Designing an antibody Fv against an SSI family inhibitor

The target was an SSI family serine proteinase inhibitor from Actinomycetes, possibly a single domain of it. The site comprised a helical stretch, the loops around it and nearby strand residues. Nothing was tested at the bench: all structures and effects on binding were a model's predictions.

Target sequence: MRLSCPDIHRRHPHAGAACDALTWARGDLDALPGEPHTCTREYDPVTATATGTWRGVPINWRKEFPNACTMDSATGPVFRF

Starting Fv: VH: QVHLQQSGAELMKPGASVKISCKATGYTSTSKIMEWVKQRPGHGLEWLGEINISKGYAHYNEKFKGKATFTTDTSSNTAYMQLSSLTSEDSAVYYCSRMDAKEYMIYWGQGTSVTVSS VL: DIVMTQATPSIPVTPGESVSISCRSNKSLLQVDGIDLLYWFLQRPGQSPRLLIFRASNRVSGVPDRFSGSGSGTAFTLRISRVEAADVGIYFCLQLSNPLNTFGAGTKLELK

The predicted pose of the binder on its target:
């Protein structure tokens, strides 16, 4: 999935919400506010990755989550595609 | 829950340099970015740029490249901004700030007044 | 580059009145999901700026409901109903996108 802020690629269905979250987190995906909610403790791991640049600084980020619900809770709209 | 303490007011002569400090204390947000903002009387706010306190990487507003230089001291959790070749246009209040995405919070220092007089 | 324009530099107001502050951008801030990347700040005299509105129309927690944001794309409005003495200050619109944060020049709200 491809995203810019503001988005010109028109592929990310939640581009505005994702850009708002990324901007306030200053491009640090570990600082995203997410949308906290409860999840089961089911172990069905998913891995999220992001590469690119934020204001000239490289991003190379990878994180494994116990399941898709915990990923969504932590990252919110950024990985909703 | 972050407190930003800036160094005191500076009265400077044209052509000199000045270094302003901003020390962060209190809670730890996950963000390591400190931003710098300039405000002149009767003007809006101008974003000067930002620095990653832990890594020292800085990103500058192009308008202020060569005028402002950002550095850090990670051991004391302090960011610095140096203004060089001062002119009357550099007379302003300068703020450091940190954004926290969780609550749409911006923590501001108290401001540092720089006055450049002939 | 995105340029933010606030055409009115000052608005005199009487306590209890309602006021509207306008902001325009030279490029659309509207995203495909219907969100505008536009923010409103207040700087009271002698104080640091405070965020009031995010995403054009959403109040930050603790901001009174007499503050409301509206508009989309390139034209935005901040409305303040029942103005109080504490509302005196300079109101800035702001976009936070790449490459730089850009502010409008500000609109000063003054009591008559």
């Amino acid at each position: 999935m491809r995203l810019s802020c503001p988005d010109i690629h028109r592929r990310h269905p939640h581009a505005g919400a994702a850009c708002d979250a990324l901007t306030w987190a200053r491009g640090d995906l570990d600082a995203l506010p997410g949308e906290p909610h409860t999840c089961t403790r089911e172990y069905d791991p998913v891995t999220a990755t992001a590469t690119g640049t934020w204001r000239g600084v490289p991003i190379n980020w990878r994180k494994e989550f116990p399941n898709a619900c915990t990923m969504d809770s932590a990252t919110g709209p950024v990985f909703r595609f | 829950q972050v407190h930003l303490q800036q160094s005191g007011a500076e009265l400077m002569k044209p052509g000199a340099s000045v270094k302003i400090s901003c020390k962060a204390t209190g809670y730890t947000s996950t963000s390591k970015i400190m931003e710098w903002v300039k405000q002149r009387p009767g003007h809006g706010l101008e974003w000067l740029g930002e620095i990653n306190i832990s890594k020292g990487y800085a990103h500058y507003n192009e308008k202020f490249k060569g005028k402002a230089t950002f550095t850090t001291d990670t051991s004391s959790n302090t960011a610095y901004m140096q203004l060089s070749s001062l002119t009357s246009e550099d007379s302003a209040v300068y703020y450091c700030s940190r954004m926290d995405a969780k609550e749409y919070m911006i923590y501001w220092g108290q401001g540092t007044s720089v006055t450049v007089s002939s | 580059d995105i340029v933010m324009t606030q055409a009115t530099p000052s608005i005199p107001v009487t306590p209890g009145e309602s006021v509207s502050i306008s902001c325009r951008s030279n490029k659309s801030l509207l995203q495909v999901d219907g969100i505008d990347l536009l923010y409103w700040f207040l700087q009271r005299p002698g104080q640091s700026p405070r965020l009031l509105i995010f995403r054009a129309s959403n109040r930050v927690s603790g901001v009174p409901d007499r503050f409301s944001g509206s508009g989309s794309g390139t034209a935005f409005t901040l409305r303040i109903s029942r103005v109080e003495a504490a509302d005196v200050g300079i109101y800035f619109c702001l976009q936070l996108s790449n490459p730089l944060n850009t502010f409008g020049a500000g609109t000063k709200l003054e009591l008559k």

Numbering runs sequentially along each chain, not by an antibody scheme. Binder residues are marked VH or VL, and unmarked residues belong to the target.

Variant 1. The substitutions were M to L at VH position 99 and Y to L at VH position 104, both in CDR-H3. The methionine had packed on W24 and R26, while the tyrosine had touched D20 and W24 and hydrogen-bonded to D20. Introduced into the starting design, the pair produced a large loss in predicted binding. No reliable pose emerged, and neither substitution could be blamed alone.

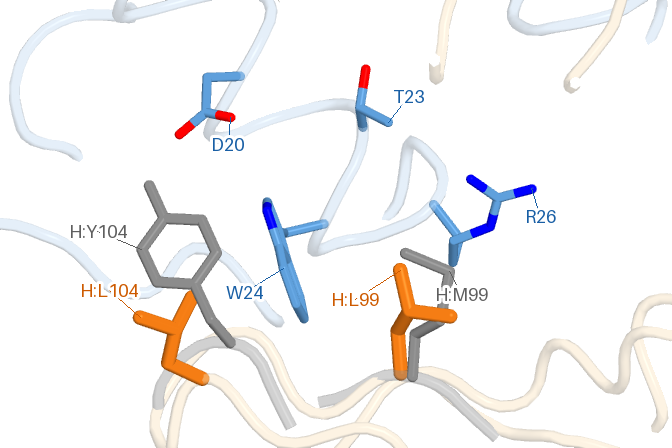
M to L at VH 99 and Y to L at VH 104 near D20, W24 and R26, with old side chains gray, new ones orange and target residues blue. The close-ups each come from a single predicted structure, whose polar contacts are dashed; some don't hold up in repeat predictions, and the text doesn't count them.

Variant 2. In CDR-L3, S became F at VL position 97 and N became D at VL position 101. The serine had touched P6, and the asparagine had hydrogen-bonded to target R55. The predicted effect was favorable, and both were carried forward. VL F97 spread across C5, P6, C19 and T23, while VL D101 formed salt bridges with target R26 and R55. Either the added nonpolar contact or the charge pairing could have helped.

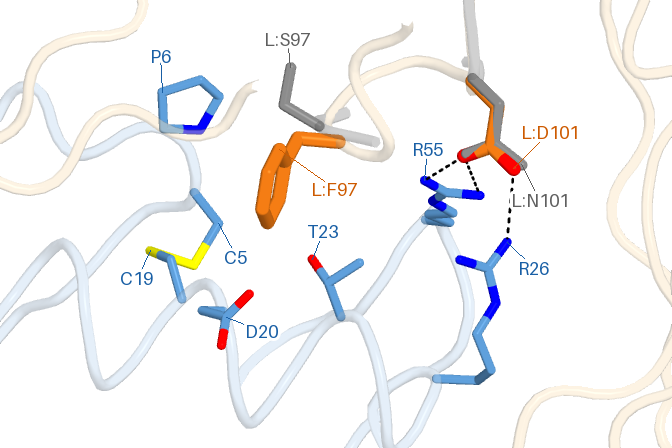
S to F at VL 97 and N to D at VL 101, with target C5, P6, R26 and R55.

Variant 3. This combined V to Y at VL position 32, which had only grazed R10, H12, P13 and A15, with D to W at VL position 101, which had bridged both target arginines. In the prediction, this binder fell far below the best design so far. It had no dependable pose. Losing the carboxylate was a plausible cause, although the tyrosine may have contributed.

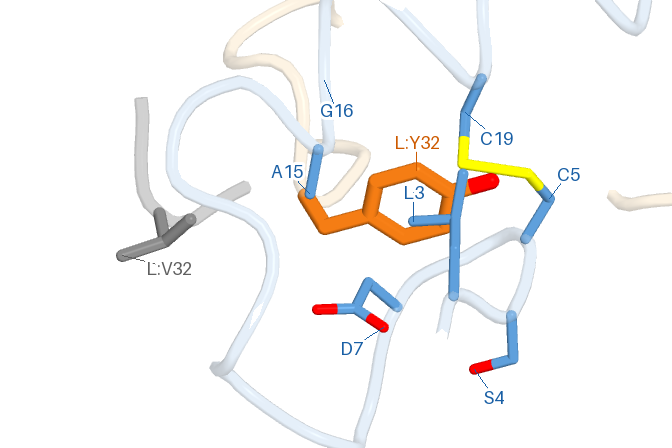
V to Y at VL 32 near D7, A15 and G16, with the variant overlaid on the earlier design's pose.

Variant 4. The substitution was D to Y at VL position 33 in CDR-L1, where aspartate had touched H14 and G16 and hydrogen-bonded to the backbone of G16 and A17. The change decreased predicted affinity. Tyrosine merely rested on A15. Backbone NH groups at the start of a helix welcome a carboxylate, and the ring probably could not take over that role.

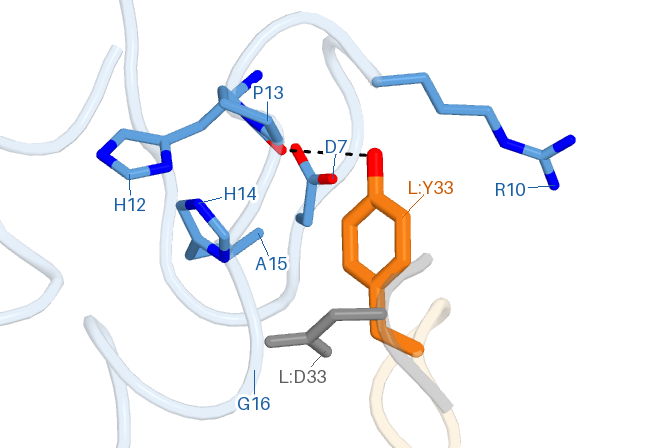
D to Y at VL 33, beside H14, A15 and G16.

Variant 5. Here D became S at VL position 101, the salt-bridge partner of target R26 and R55. As modeled, this severely impaired binding. The Fv found no convincing pose. Because a small replacement fared as poorly as the variant carrying tryptophan, lost charge seemed a better explanation than crowding.

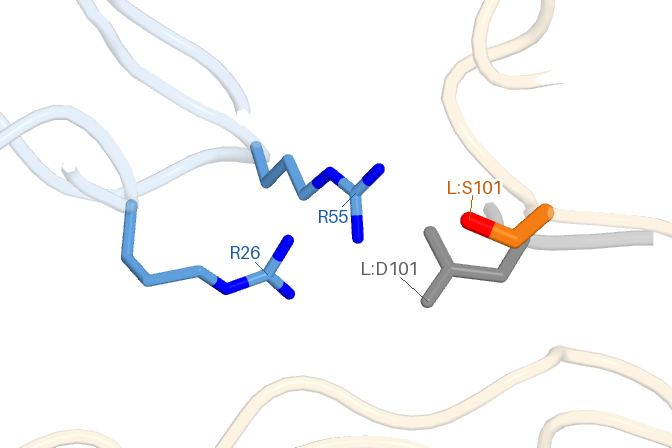
D to S at VL 101, with target R26 and R55.

Variant 6. The substitution was M to H at VH position 99, which had lain against W24 and R26. It produced a gain in predicted binding and was kept. Histidine touched the same residues, so its contacts alone did not explain the gain. Elsewhere, VL N98 gained hydrogen bonds to the C5 backbone and VL F97 left C19 and T23, suggesting that the interface had resettled.

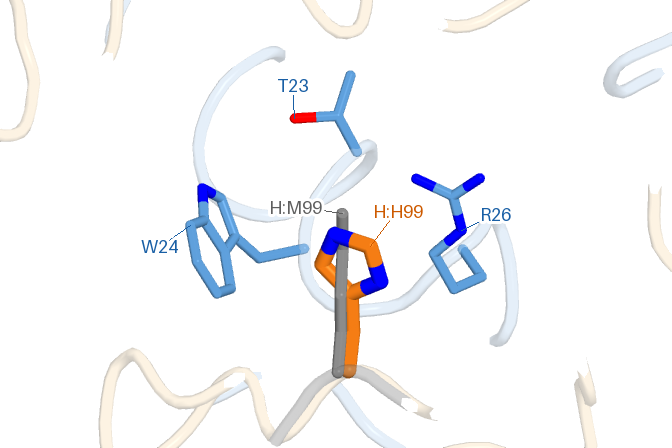
M to H at VH 99, next to W24 and R26.

Variant 7. At VH position 104, Y became G, removing a ring that had packed on D20 and W24 and hydrogen-bonded to D20. The computed effect was unfavorable. Glycine scarcely reached W24, and new hydrogen bonds elsewhere in VH did not compensate. The likely costs were lost packing and a more flexible CDR-H3.

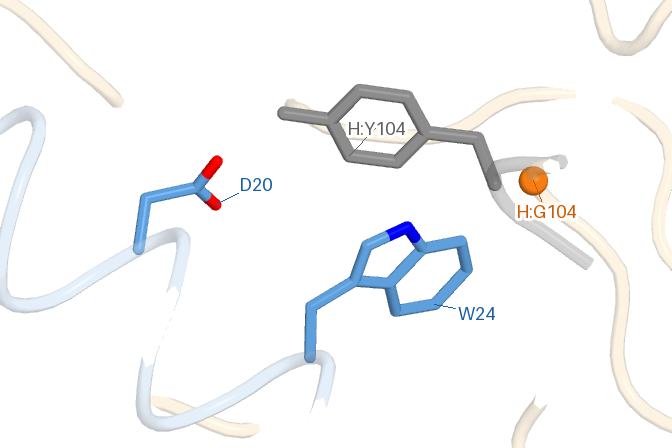
Y to G at VH 104, with D20 and W24.

Variant 8. This paired S to A at VH position 31, which had touched D28, with D to E at VL position 33, which had contacted H14, G16 and A17. The resulting binder was predicted to underperform the best design so far. Alanine barely met D28, and glutamate kept the hydrogen bond to A17 but lost that to G16. The longer acid may have fitted the helix end less well, though the two effects were not separated.

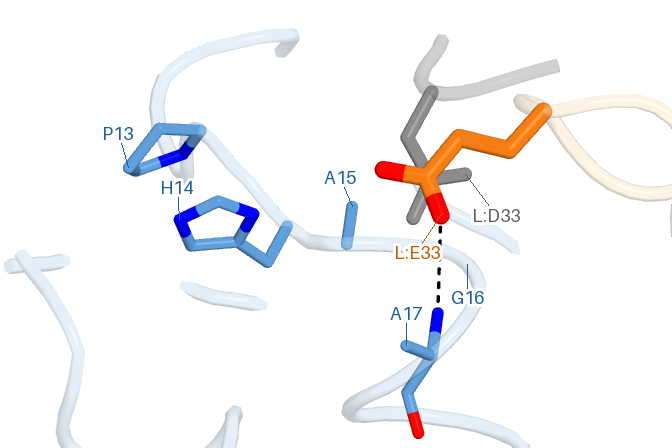
D to E at VL 33, near H14, G16 and A17.

Variant 9. The substitution was Y to F at VL position 39, where tyrosine had hydrogen-bonded to D20 and packed on W24. It left predicted affinity about the same and was not kept. Phenylalanine retained the W24 contact, which suggested that the hydroxyl's bond to D20 was dispensable.

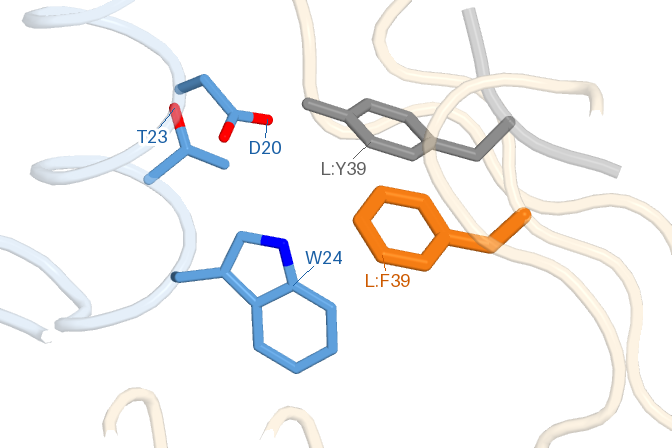
Y to F at VL 39, with D20 and W24.

Variant 10. Y became V at VH position 104, which had contacted D20 and W24, and P became V at VL position 99, which had just brushed target R55. In the model, the pair greatly weakened binding. VH V104 touched only W24, while VL V99 packed on target R55. Losing the aromatic ring or the proline's hold on CDR-L3 could each have mattered.

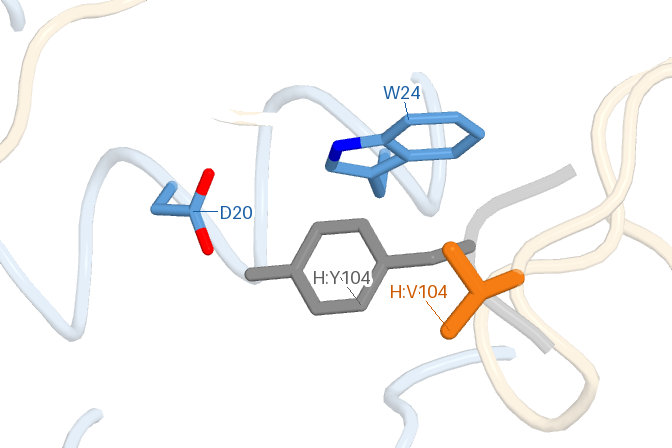
Y to V at VH 104, beside D20 and W24.

Variant 11. In CDR-L2, R became Y at VL position 55, which had formed a salt bridge with D20. This produced no net change in predicted binding, and the arginine stayed. Tyrosine packed on W24 and hydrogen-bonded to it, perhaps offsetting the lost bridge.

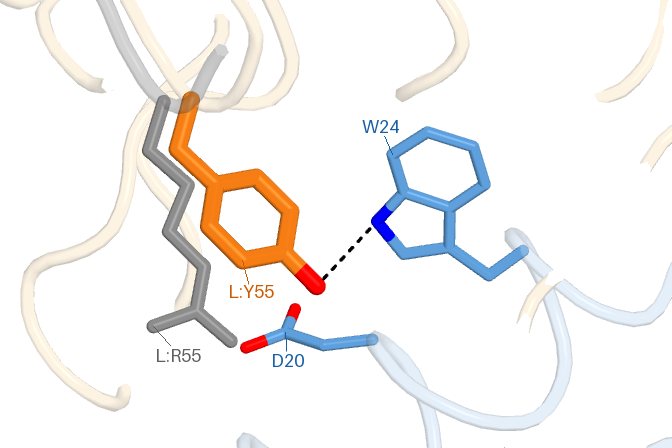
R to Y at VL 55 near D20 and W24, with the old binder overlaid on the new pose.

Variant 12. The substitution was Y to R at VL position 39, whose tyrosine had bonded to D20 and lain against W24. Its predicted effect was favorable, and it joined the best design so far. Arginine packed on W24 but made no salt bridge to D20, while VH Y104 now reached P33. Since phenylalanine had also kept the W24 contact without a gain, the benefit may have come from this repacking or from longer-range attraction to D20.

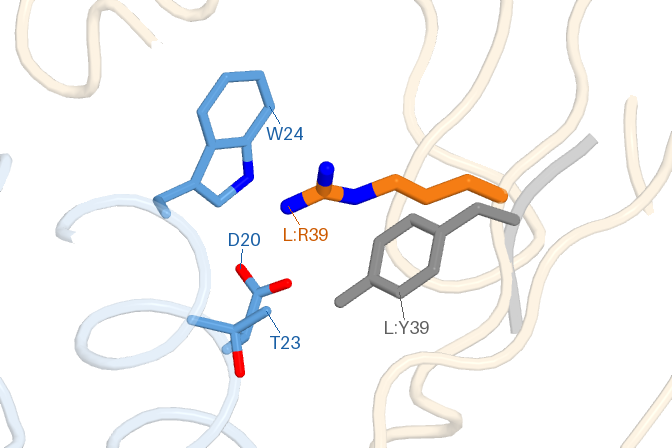
Y to R at VL 39, with D20, T23 and W24.

Variant 13. At VL position 35, I became T, replacing a side chain that had packed on G16 and A17. This binder was expected to bind less well than the best design so far. Threonine made no lasting contact, and neighboring VL Q31 and VL D33 lost hydrogen bonds to the target backbone. Isoleucine had probably helped seat the whole loop.

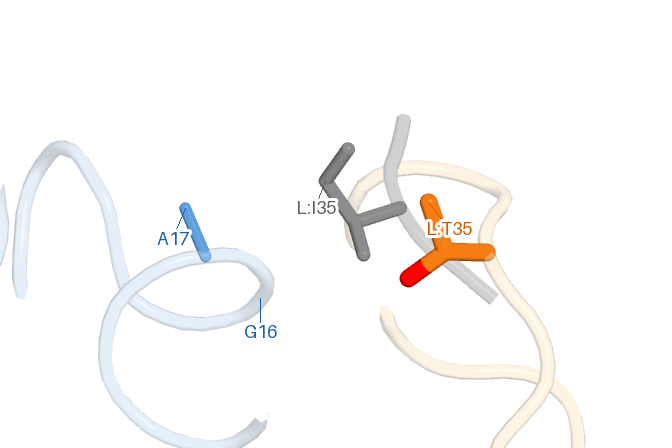
I to T at VL 35, beside G16 and A17.

Variant 14. H became F at VH position 99, which had touched W24 and R26, and Y became P at VH position 104, which had touched W24 and P33. Together they sharply decreased predicted affinity. Phenylalanine kept both contacts, while proline kept only W24. Proline may have distorted CDR-H3, but its effect was not isolated.

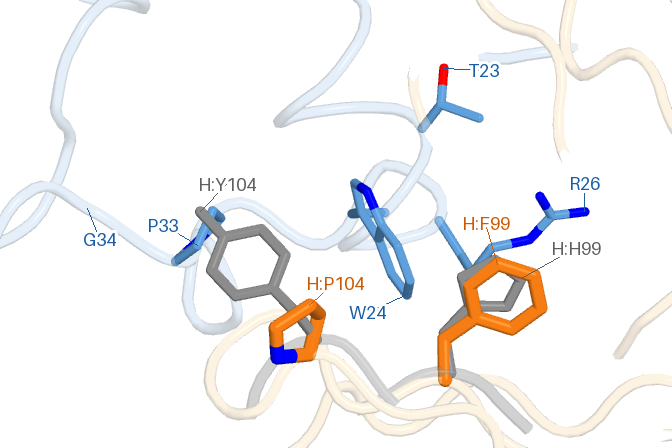
H to F at VH 99 and Y to P at VH 104, with W24, R26 and P33.

Variant 15. The substitution was N to R at VL position 98, where asparagine had packed on W54 and hydrogen-bonded to C5 and target R55. As modeled, it impaired binding. Arginine touched only P6, and VL L96 lost its backbone hydrogen bond to target R55. A long, positive side chain was probably unwelcome beside the target's own arginine.

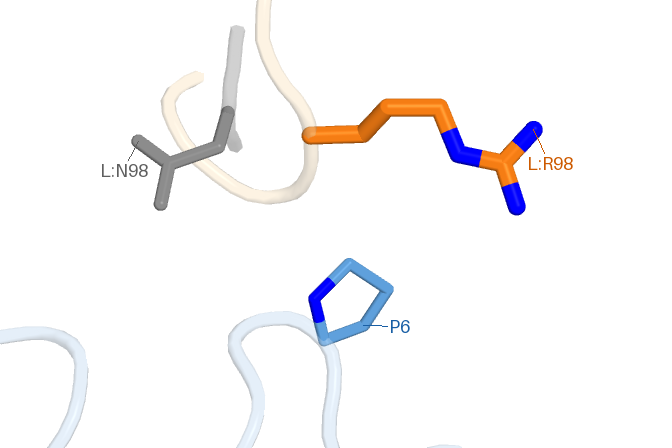
N to R at VL 98 near P6, with the old binder overlaid on the new pose.

The best design overall was variant 12, carrying M to H at VH 99, Y to R at VL 39, S to F at VL 97 and N to D at VL 101. It was predicted to bind far better than the starting Fv, with a confidently modeled interface.

Final Fv: VH: QVHLQQSGAELMKPGASVKISCKATGYTSTSKIMEWVKQRPGHGLEWLGEINISKGYAHYNEKFKGKATFTTDTSSNTAYMQLSSLTSEDSAVYYCSRHDAKEYMIYWGQGTSVTVSS VL: DIVMTQATPSIPVTPGESVSISCRSNKSLLQVDGIDLLRWFLQRPGQSPRLLIFRASNRVSGVPDRFSGSGSGTAFTLRISRVEAADVGIYFCLQLFNPLDTFGAGTKLELK

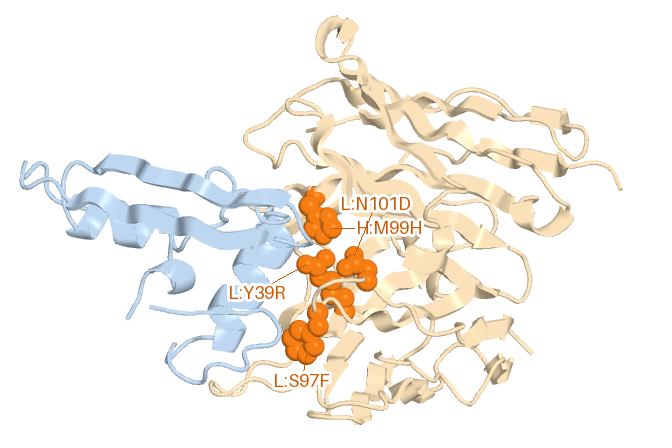
The final complex, with the target pale blue, the binder pale orange and side chains differing from the start as orange spheres.

For this target, the predictions favored acids facing its arginines: VL D101 bridged R26 and R55, and the untested VH E35 and VH E50 also paired with R26. They favored enclosing W24 with histidine at VH 99, tyrosine at VH 104 and arginine at VL 39. At G16 and A17, they preferred a short carboxylate at VL 33 and a hydrophobic side chain at VL 35. Near C5 and P6, they favored asparagine at VL 98 and phenylalanine at VL 97, though the latter was never tested alone. Individual bonds to D20 from VL 39 or VL 55 appeared replaceable. The predictions argued against removing the charge at VL 101, losing the aromatic ring at VH 104, enlarging VL 33, making VL 35 small and polar, or placing arginine at VL 98.